Side-chain replacements in a minibinder against aminoalkylphosphonic acid N-acetyltransferase

A surface that mixes hydrophobic side chains with glutamates poses a chemical problem: a binder must cover the former while leaving the latter access to water or polar partners. Such a site was examined on aminoalkylphosphonic acid N-acetyltransferase from an unclassified Candidatus Bathyarchaeota. All structures were predicted, and binding outcomes were inferred from them without measurement.

Target sequence: MNILKVRSVDENDLFALVVLAEEFMPGEAIEEKRIDMLRQALEKPNYELLVAELNGEIVGFIDQWVICDFAHGAKLSYIQNLYVASQHRGKGVGSRLLQEIIKNSKKKGVLEIHAVTGFNNKPAVQLYKKYGLVKESLQLEMEFK

Starting minibinder, 71 residues: MSDEDMLRAFAILKRMAAGEDREATMAEVRAVLGDDVDKLDSHLDLFVEVYRDTKFNPEGQRRAEARRRAR

Here is the predicted structure of the unmutated complex.
Amino acid sequence: MNILKVRSVDENDLFALVVLAEEFMPGEAIEEKRIDMLRQALEKPNYELLVAELNGEIVGFIDQWVICDFAHGAKLSYIQNLYVASQHRGKGVGSRLLQEIIKNSKKKGVLEIHAVTGFNNKPAVQLYKKYGLVKESLQLEMEFK
Amino acid sequence: MSDEDMLRAFAILKRMAAGEDREATMAEVRAVLGDDVDKLDSHLDLFVEVYRDTKFNPEGQRRAEARRRAR
Repeated sequence: MNILKVRSVDENDLFALVVLAEEFMPGEAIEEKRIDMLRQALEKPNYELLVAELNGEIVGFIDQWVICDFAHGAKLSYIQNLYVASQHRGKGVGSRLLQEIIKNSKKKGVLEIHAVTGFNNKPAVQLYKKYGLVKESLQLEMEFK
Repeated sequence: MSDEDMLRAFAILKRMAAGEDREATMAEVRAVLGDDVDKLDSHLDLFVEVYRDTKFNPEGQRRAEARRRAR
């Protein structure tokens, strides 16, 4: 019997999260930078990080920022990351993570919830659309050298 | 456990992922983390799998992976 639990991050999750972040974005940053960014984000009351625990093992995560948007006259949620460990995909982990973050954002009184994924990432797009994130917009980025 | 101890543990564990003896390297990690080493157990195999392939140009690898970044 598989027990899947979604919960807030705690101090004992740090090793797992850094390992999963490396699987997610290999070579993008050294561990010290990832820990530093995580510690800074966790200090902010408008940041939320949830982990998925399958039979005691951390197998995925989702995070969001809730930001005041003066033009909307409202708070908006921005999902920053949604990741499931490669060997645990296809088991509903991503759905459970997304459902919980949507539930929490509703409790915070947000007007809209936003996510970003790669244009060709059809599984992620289908997952987001399944749970109501159906309006598409273009996101552009520039890397500073 | 402190972030500095965790970073020292990562450095040792990268040697394990590169092929050094698991029992010896885990003994070194235990010397750094004490009983907190047991908290790593569920992700050690994933760590080895993920970090085994980091022998390339890190800048080139990051750019390639960033272009293929799919979640």

In the starting model, binder helices 1 and 3 lay against target F15, V18, V19 and I35 and the surrounding glutamates. Each design was made from, and compared with, the best sequence so far, termed the reference. All replacements were in the binder.

(1) Judged against the starting reference, V37A conferred improved predicted binding. Neither valine nor alanine at this helix 3 position held a steady target contact. The pose shifted, possibly through altered packing within the binder, but the contacts did not explain the gain. V37A was carried forward.

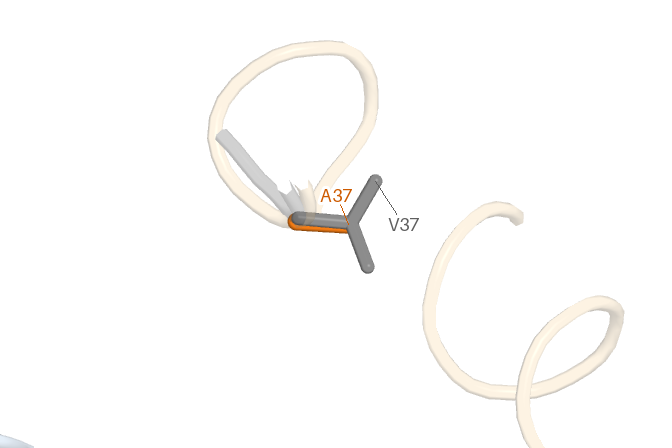
V37A, with the old side chain gray and the new one orange; target residues, blue in close-ups, were too distant to be drawn. Dashes in these pictures mark polar contacts in a single prediction; the discussion ignores those that don't recur across predictions.

(2) With K39S, Y51H, T54R and F56Y in helix 3, the modelled interaction was undermined, and the set was discarded. S39 lost the hydrogen bond to target N12. H51 still hydrogen-bonded to target E31 but lacked tyrosine's packing against target E22 and E31. These losses may have outweighed the salt bridge from R54 to target E22.

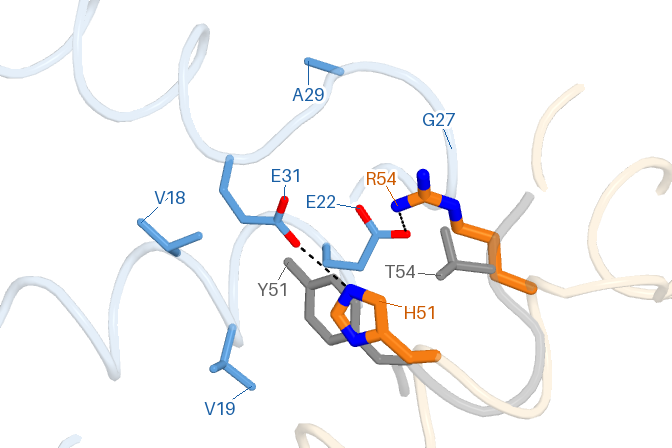
Y51H and T54R beside target V19, E22 and E31.

(3) The sequence containing S42V, H43S, L44A and L46P was predicted to bind far more loosely and was dropped. It could not be placed reliably on the target. H43 had packed against target F15, A16, E57 and I58 and hydrogen-bonded to the I58 backbone. Serine probably could not fill that space, and proline may have disrupted helix 3.

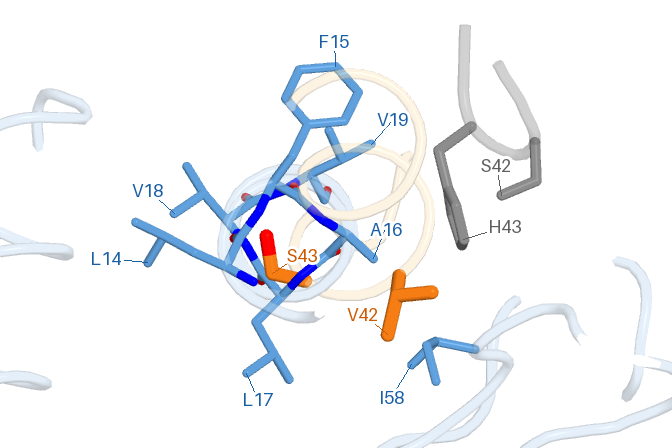
H43S and S42V, laid onto the earlier pose, near target F15, A16 and I58.

(4) Upon introduction of Y51F and F56I, the complex was predicted to form less readily, so the reference stood. F51 retained packing against target E22 and E31 but, lacking a hydroxyl, lost the hydrogen bond to the latter. That loss was a plausible cause, although the pose shifted and I56, away from the target, could have acted indirectly.

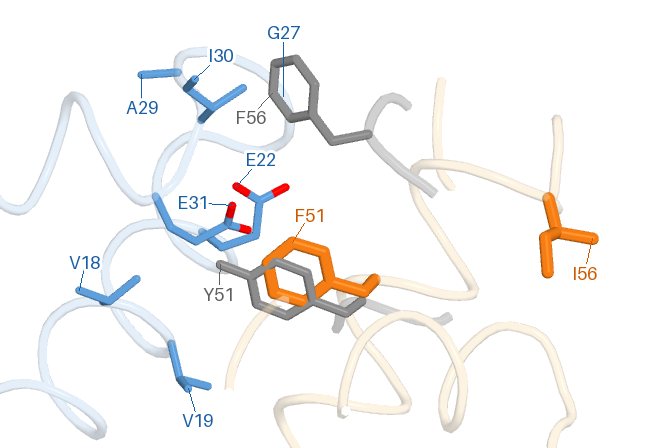
Y51F and F56I with target V19, E22 and E31.

(5) In the H43P and F56Y variant, predicted recognition was poorer than in the reference, and neither replacement was kept. P43 still met target F15 and A16 but lost target E57 and I58, including the backbone hydrogen bond. Position 56 made no steady contact, so histidine's removal or helix strain from proline seemed the likelier cause.

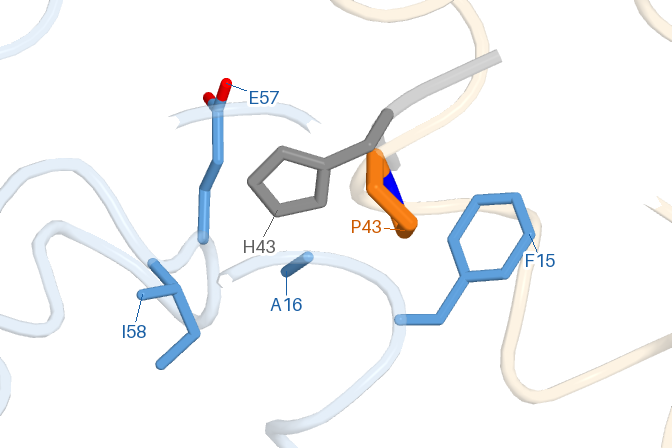
H43P beside target F15, A16, E57 and I58.

(6) Relative to the reference, D3A, L44F, L46S and V50I conferred essentially no change in predicted binding and were not adopted. A3 gave up the salt bridge to target R39, and S46 only grazed target V19 and E23. F44 gained packing against target F15, while I50 preserved valine's contacts. Gains and losses may have cancelled.

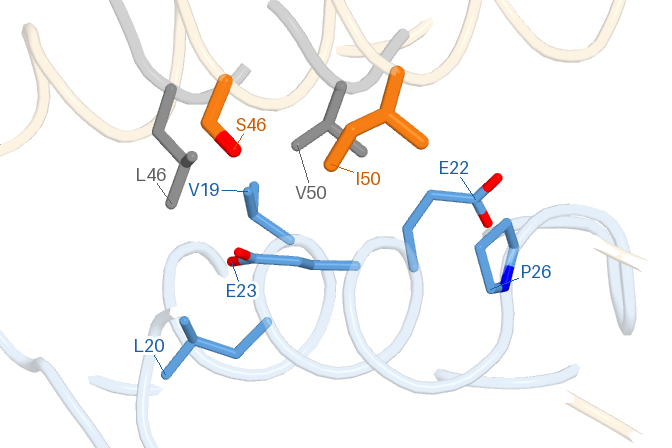
V50I and L46S near target V19, E22 and E23.

(7) Due to F10K, the predicted interaction was severely undermined, and phenylalanine was retained. No reliable pose emerged. From helix 1, F10 had rested against target F15, V18 and E31. Although lysine could in principle pair with that glutamate, this isolated replacement suggested that covering the hydrophobic residues mattered much more.

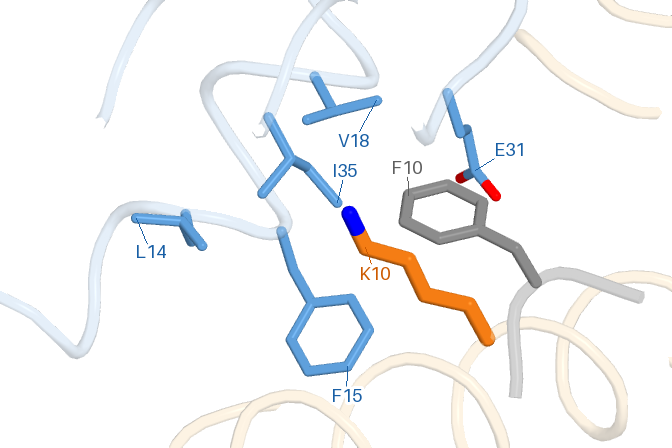
F10K with target F15, V18, E31 and I35.

(8) The sequence carrying M6W, L46R, V50K and T54N was expected to bind much more loosely and was rejected. Its placement was uncertain. M6 had contacted target F15, while L46 and V50 lay along target V19, E22 and E23. Extra bulk at position 6 or charge beside the target valine may have spoiled the fit, despite the nearby acids.

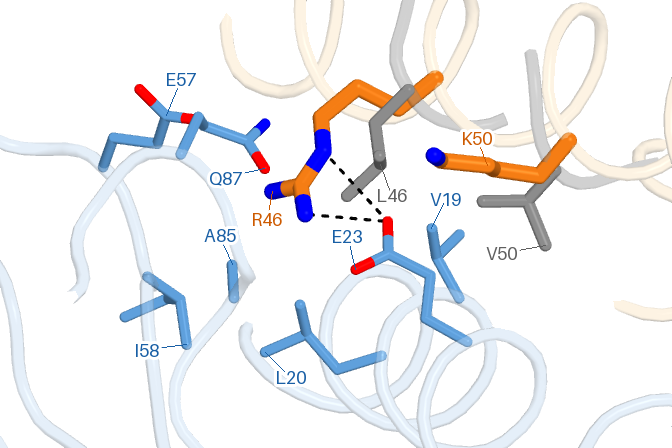
L46R and V50K with target V19, L20, E23 and E57.

(9) With M1S, K14I, F47Y and V50A, the modelled complex formed far less readily, leaving the reference in place. I14 could not maintain the salt bridge to target E31, and A50 lost packing against target E22 and E23. The binder adopted a different pose, with Y47 hydrogen-bonded to the backbone of target I58, which obscured individual contributions.

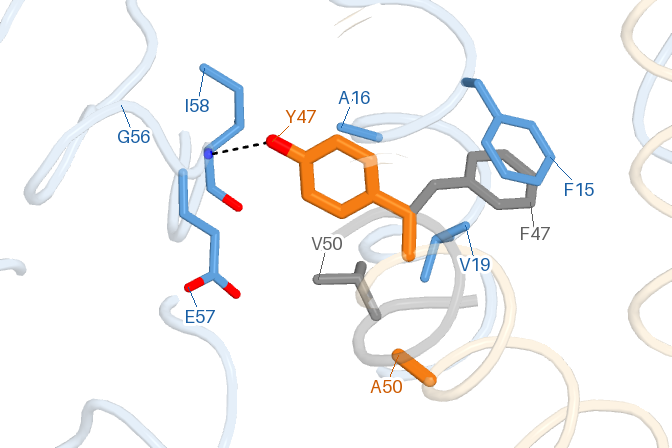
F47Y and V50A near target F15, V19 and I58, with the old binder laid onto the new pose.

(10) In the M16R and R67M variant, predicted recognition improved, and this design became the reference. R16 in helix 1 had no steady target contact, and M67 in helix 4 only brushed target E23 and F24. The benefit may have been indirect: as the pose shifted, M1 reached target F15 and M6 added target L14 and I35, while binder L13 and K39 disengaged.

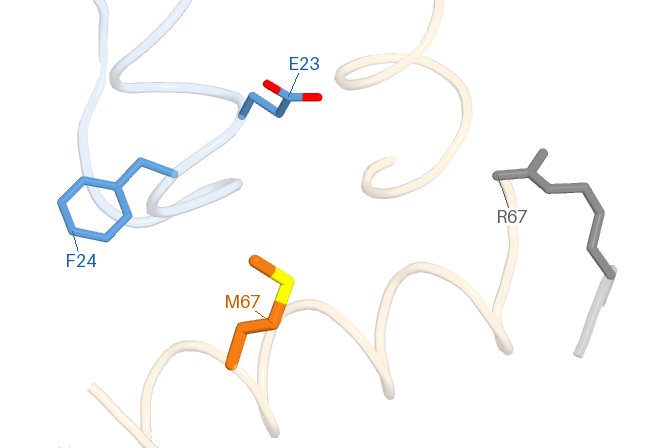
R67M beside target E23 and F24, with the old binder laid onto the new pose.

(11) Judged against this reference, R8E, L44I, F56Y and M67A conferred improved predicted binding, and all four were carried forward. I44 packed against target F15, as leucine had in the reference, and the other three made no steady contact. Isoleucine's shape or alanine's helix preference might have helped, but the contacts offered no clear explanation.

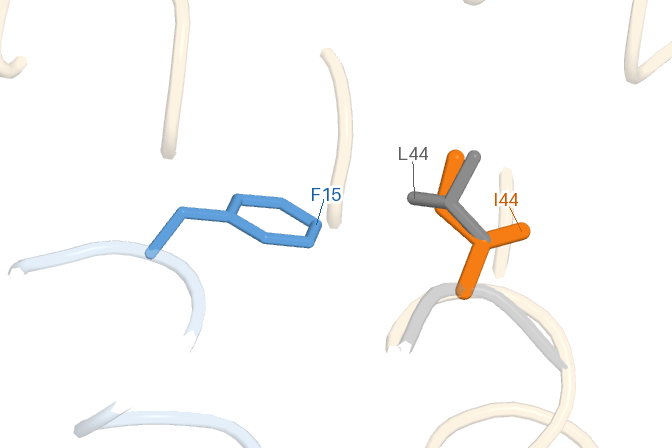
L44I beside target F15.

(12) Owing to L7A, H43R, I44E and R71H, the computed interaction was greatly weakened, and the design was set aside. A7 lost target E31 and I35, and R43 lost the hydrogen bond to the target I58 backbone. E44 exchanged hydrophobic packing for a carboxylate that scarcely reached target F15. Any of these could have contributed.

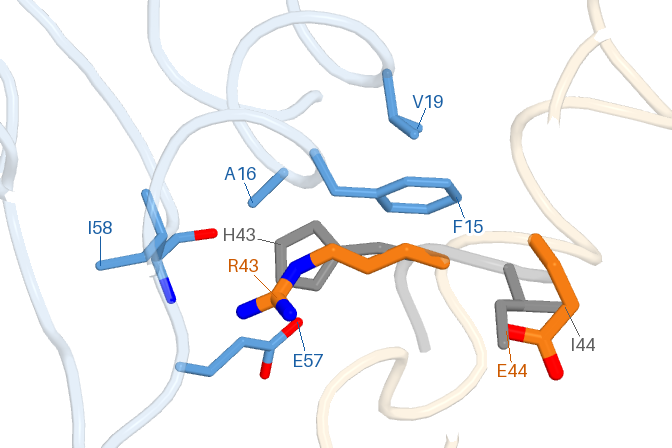
H43R and I44E near target F15, A16, E57 and I58.

(13) The sequence containing A31E was predicted to bind about as tightly as the reference, which was retained. This helix 2 position made no steady target contact with either side chain, consistent with its tolerance of a charge.

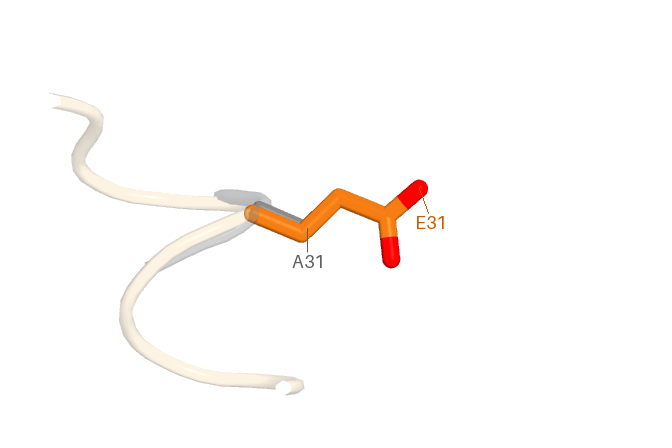
Binder replacement A31E, with no target residue near enough to be drawn.

(14) Upon the T54Y replacement, the complex was expected to form about as readily, and threonine was kept. Tyrosine preserved packing against target P26 and extended it to target G27. Additional contact between helix 3 and this target loop apparently offered little.

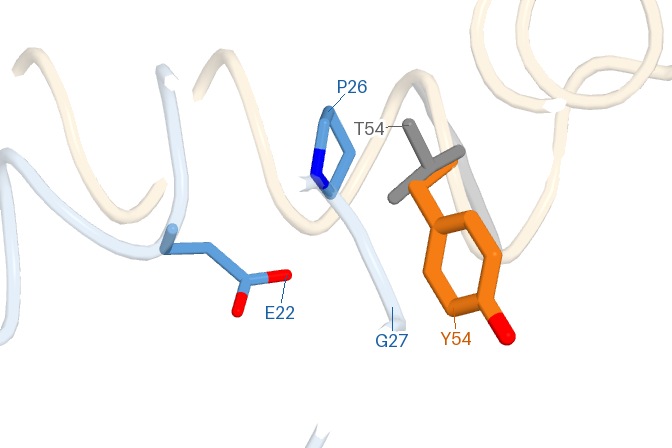
T54Y with target E22, P26 and G27.

(15) In the M6L and A9G variant, modelled recognition was poorer, and the pair was discarded. L6 contacted target L14, F15 and I35, as methionine had, while G9 lost a marginal contact with target F15. Binder M1 also left that ring, although other residues reached it. Glycine may have destabilized helix 1, or branched leucine may have fitted less well.

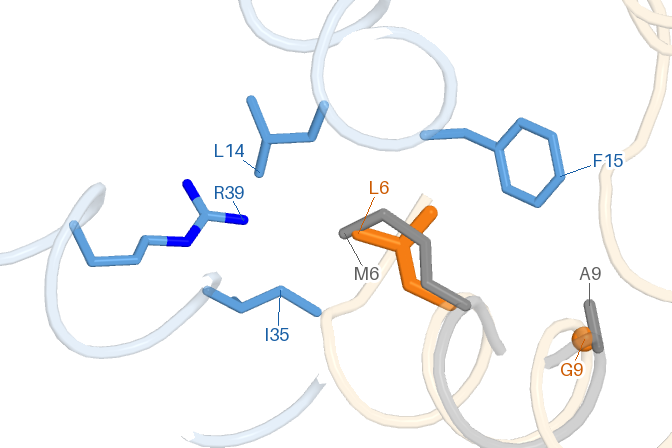
M6L and A9G near target L14, F15, I35 and R39.

(16) Compared with the reference, F47H and Y51L conferred diminished predicted binding and were not kept. H47 maintained contact with target V19, E22 and E31 and added a hydrogen bond to the last. Position 51, by now peripheral, only skimmed target E22 before and after. The new bond may not have repaid the loss of a larger, less polar ring at position 47.

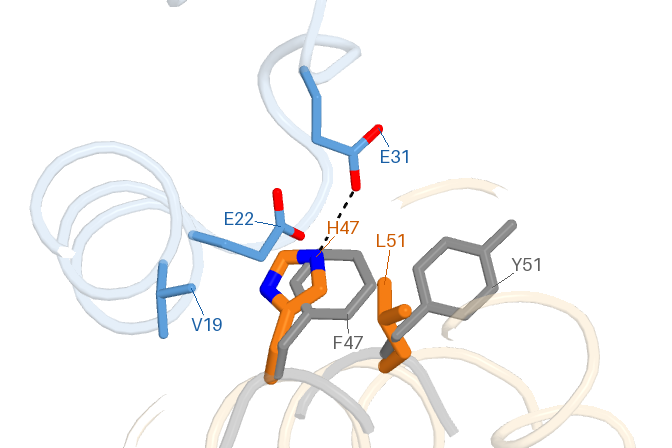
F47H and Y51L beside target V19, E22 and E31.

(17) With M6F, F10L, L46H and R71W, the predicted interaction was strongly undermined, and the reference stood. No dependable pose was obtained. M6, F10 and L46 had together covered target L14, F15, V18, V19 and I35. Reshaping all three probably disturbed this hydrophobic fit, although no single cause was isolated.

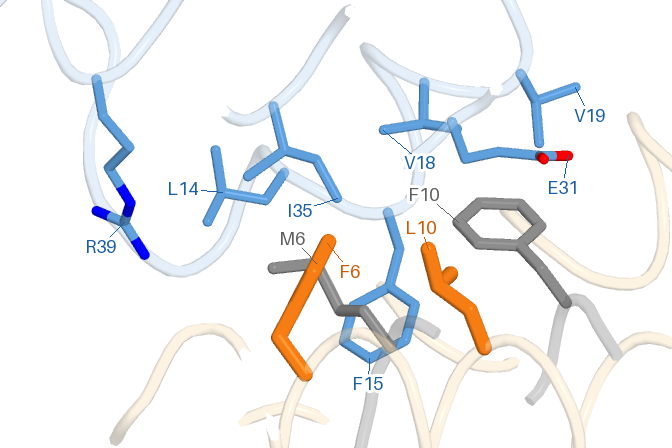
M6F and F10L with target L14, F15, V18, V19 and I35.

(18) The sequence containing A9L, S42E, I44W and A64L was predicted to bind far more loosely and was rejected. E42 lost serine's hydrogen bond to target E57, which may have repelled it. W44 hardly touched target F15 despite its size, and L64 lost target P26. L9 gained packing against target F15, but in the shifted pose H43 no longer hydrogen-bonded to target I58.

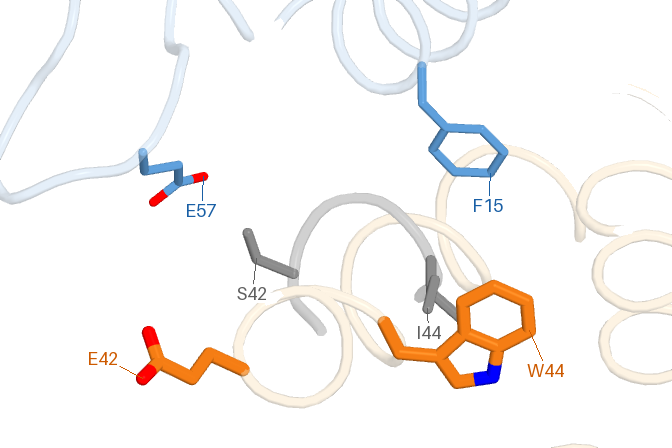
I44W and S42E with target F15 and E57.

Design 11 was the best overall, with far better predicted binding than the start. It carried R8E, M16R, V37A, L44I, F56Y and R67A, the last by way of methionine. Of these positions, only 44 steadily contacted the target, suggesting that much of the gain was indirect.

Final sequence: MSDEDMLEAFAILKRRAAGEDREATMAEVRAVLGDDADKLDSHIDLFVEVYRDTKYNPEGQRRAEAARRAR

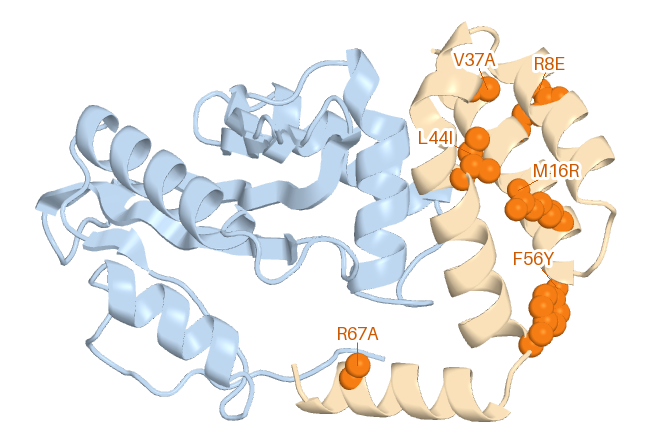
The final complex, with the target pale blue, the binder pale orange and side chains differing from the start as orange spheres.

The predictions favored a hydrophobic binder face over target F15, V18, V19 and I35, built from M6, L7, F10, L40, I44, L46 and F47. The evidence was most direct for F10, while combined replacements supported a nonpolar ring at 47 and medium-sized aliphatic residues at 44 and 50. Around this face, the favored design placed H43 at the target I58 backbone and small, neutral S42 beside target E57. Binder D3, K14 and R68 paired with target R39, E31 and E28, respectively, although D3, like L46, was dispensable in one combination. The predictions disfavored charge at position 10 and designs that put charge elsewhere on the hydrophobic face, removed H43, placed bulky rings at 6 or tryptophan at 44, or introduced proline or glycine into the contacting helices.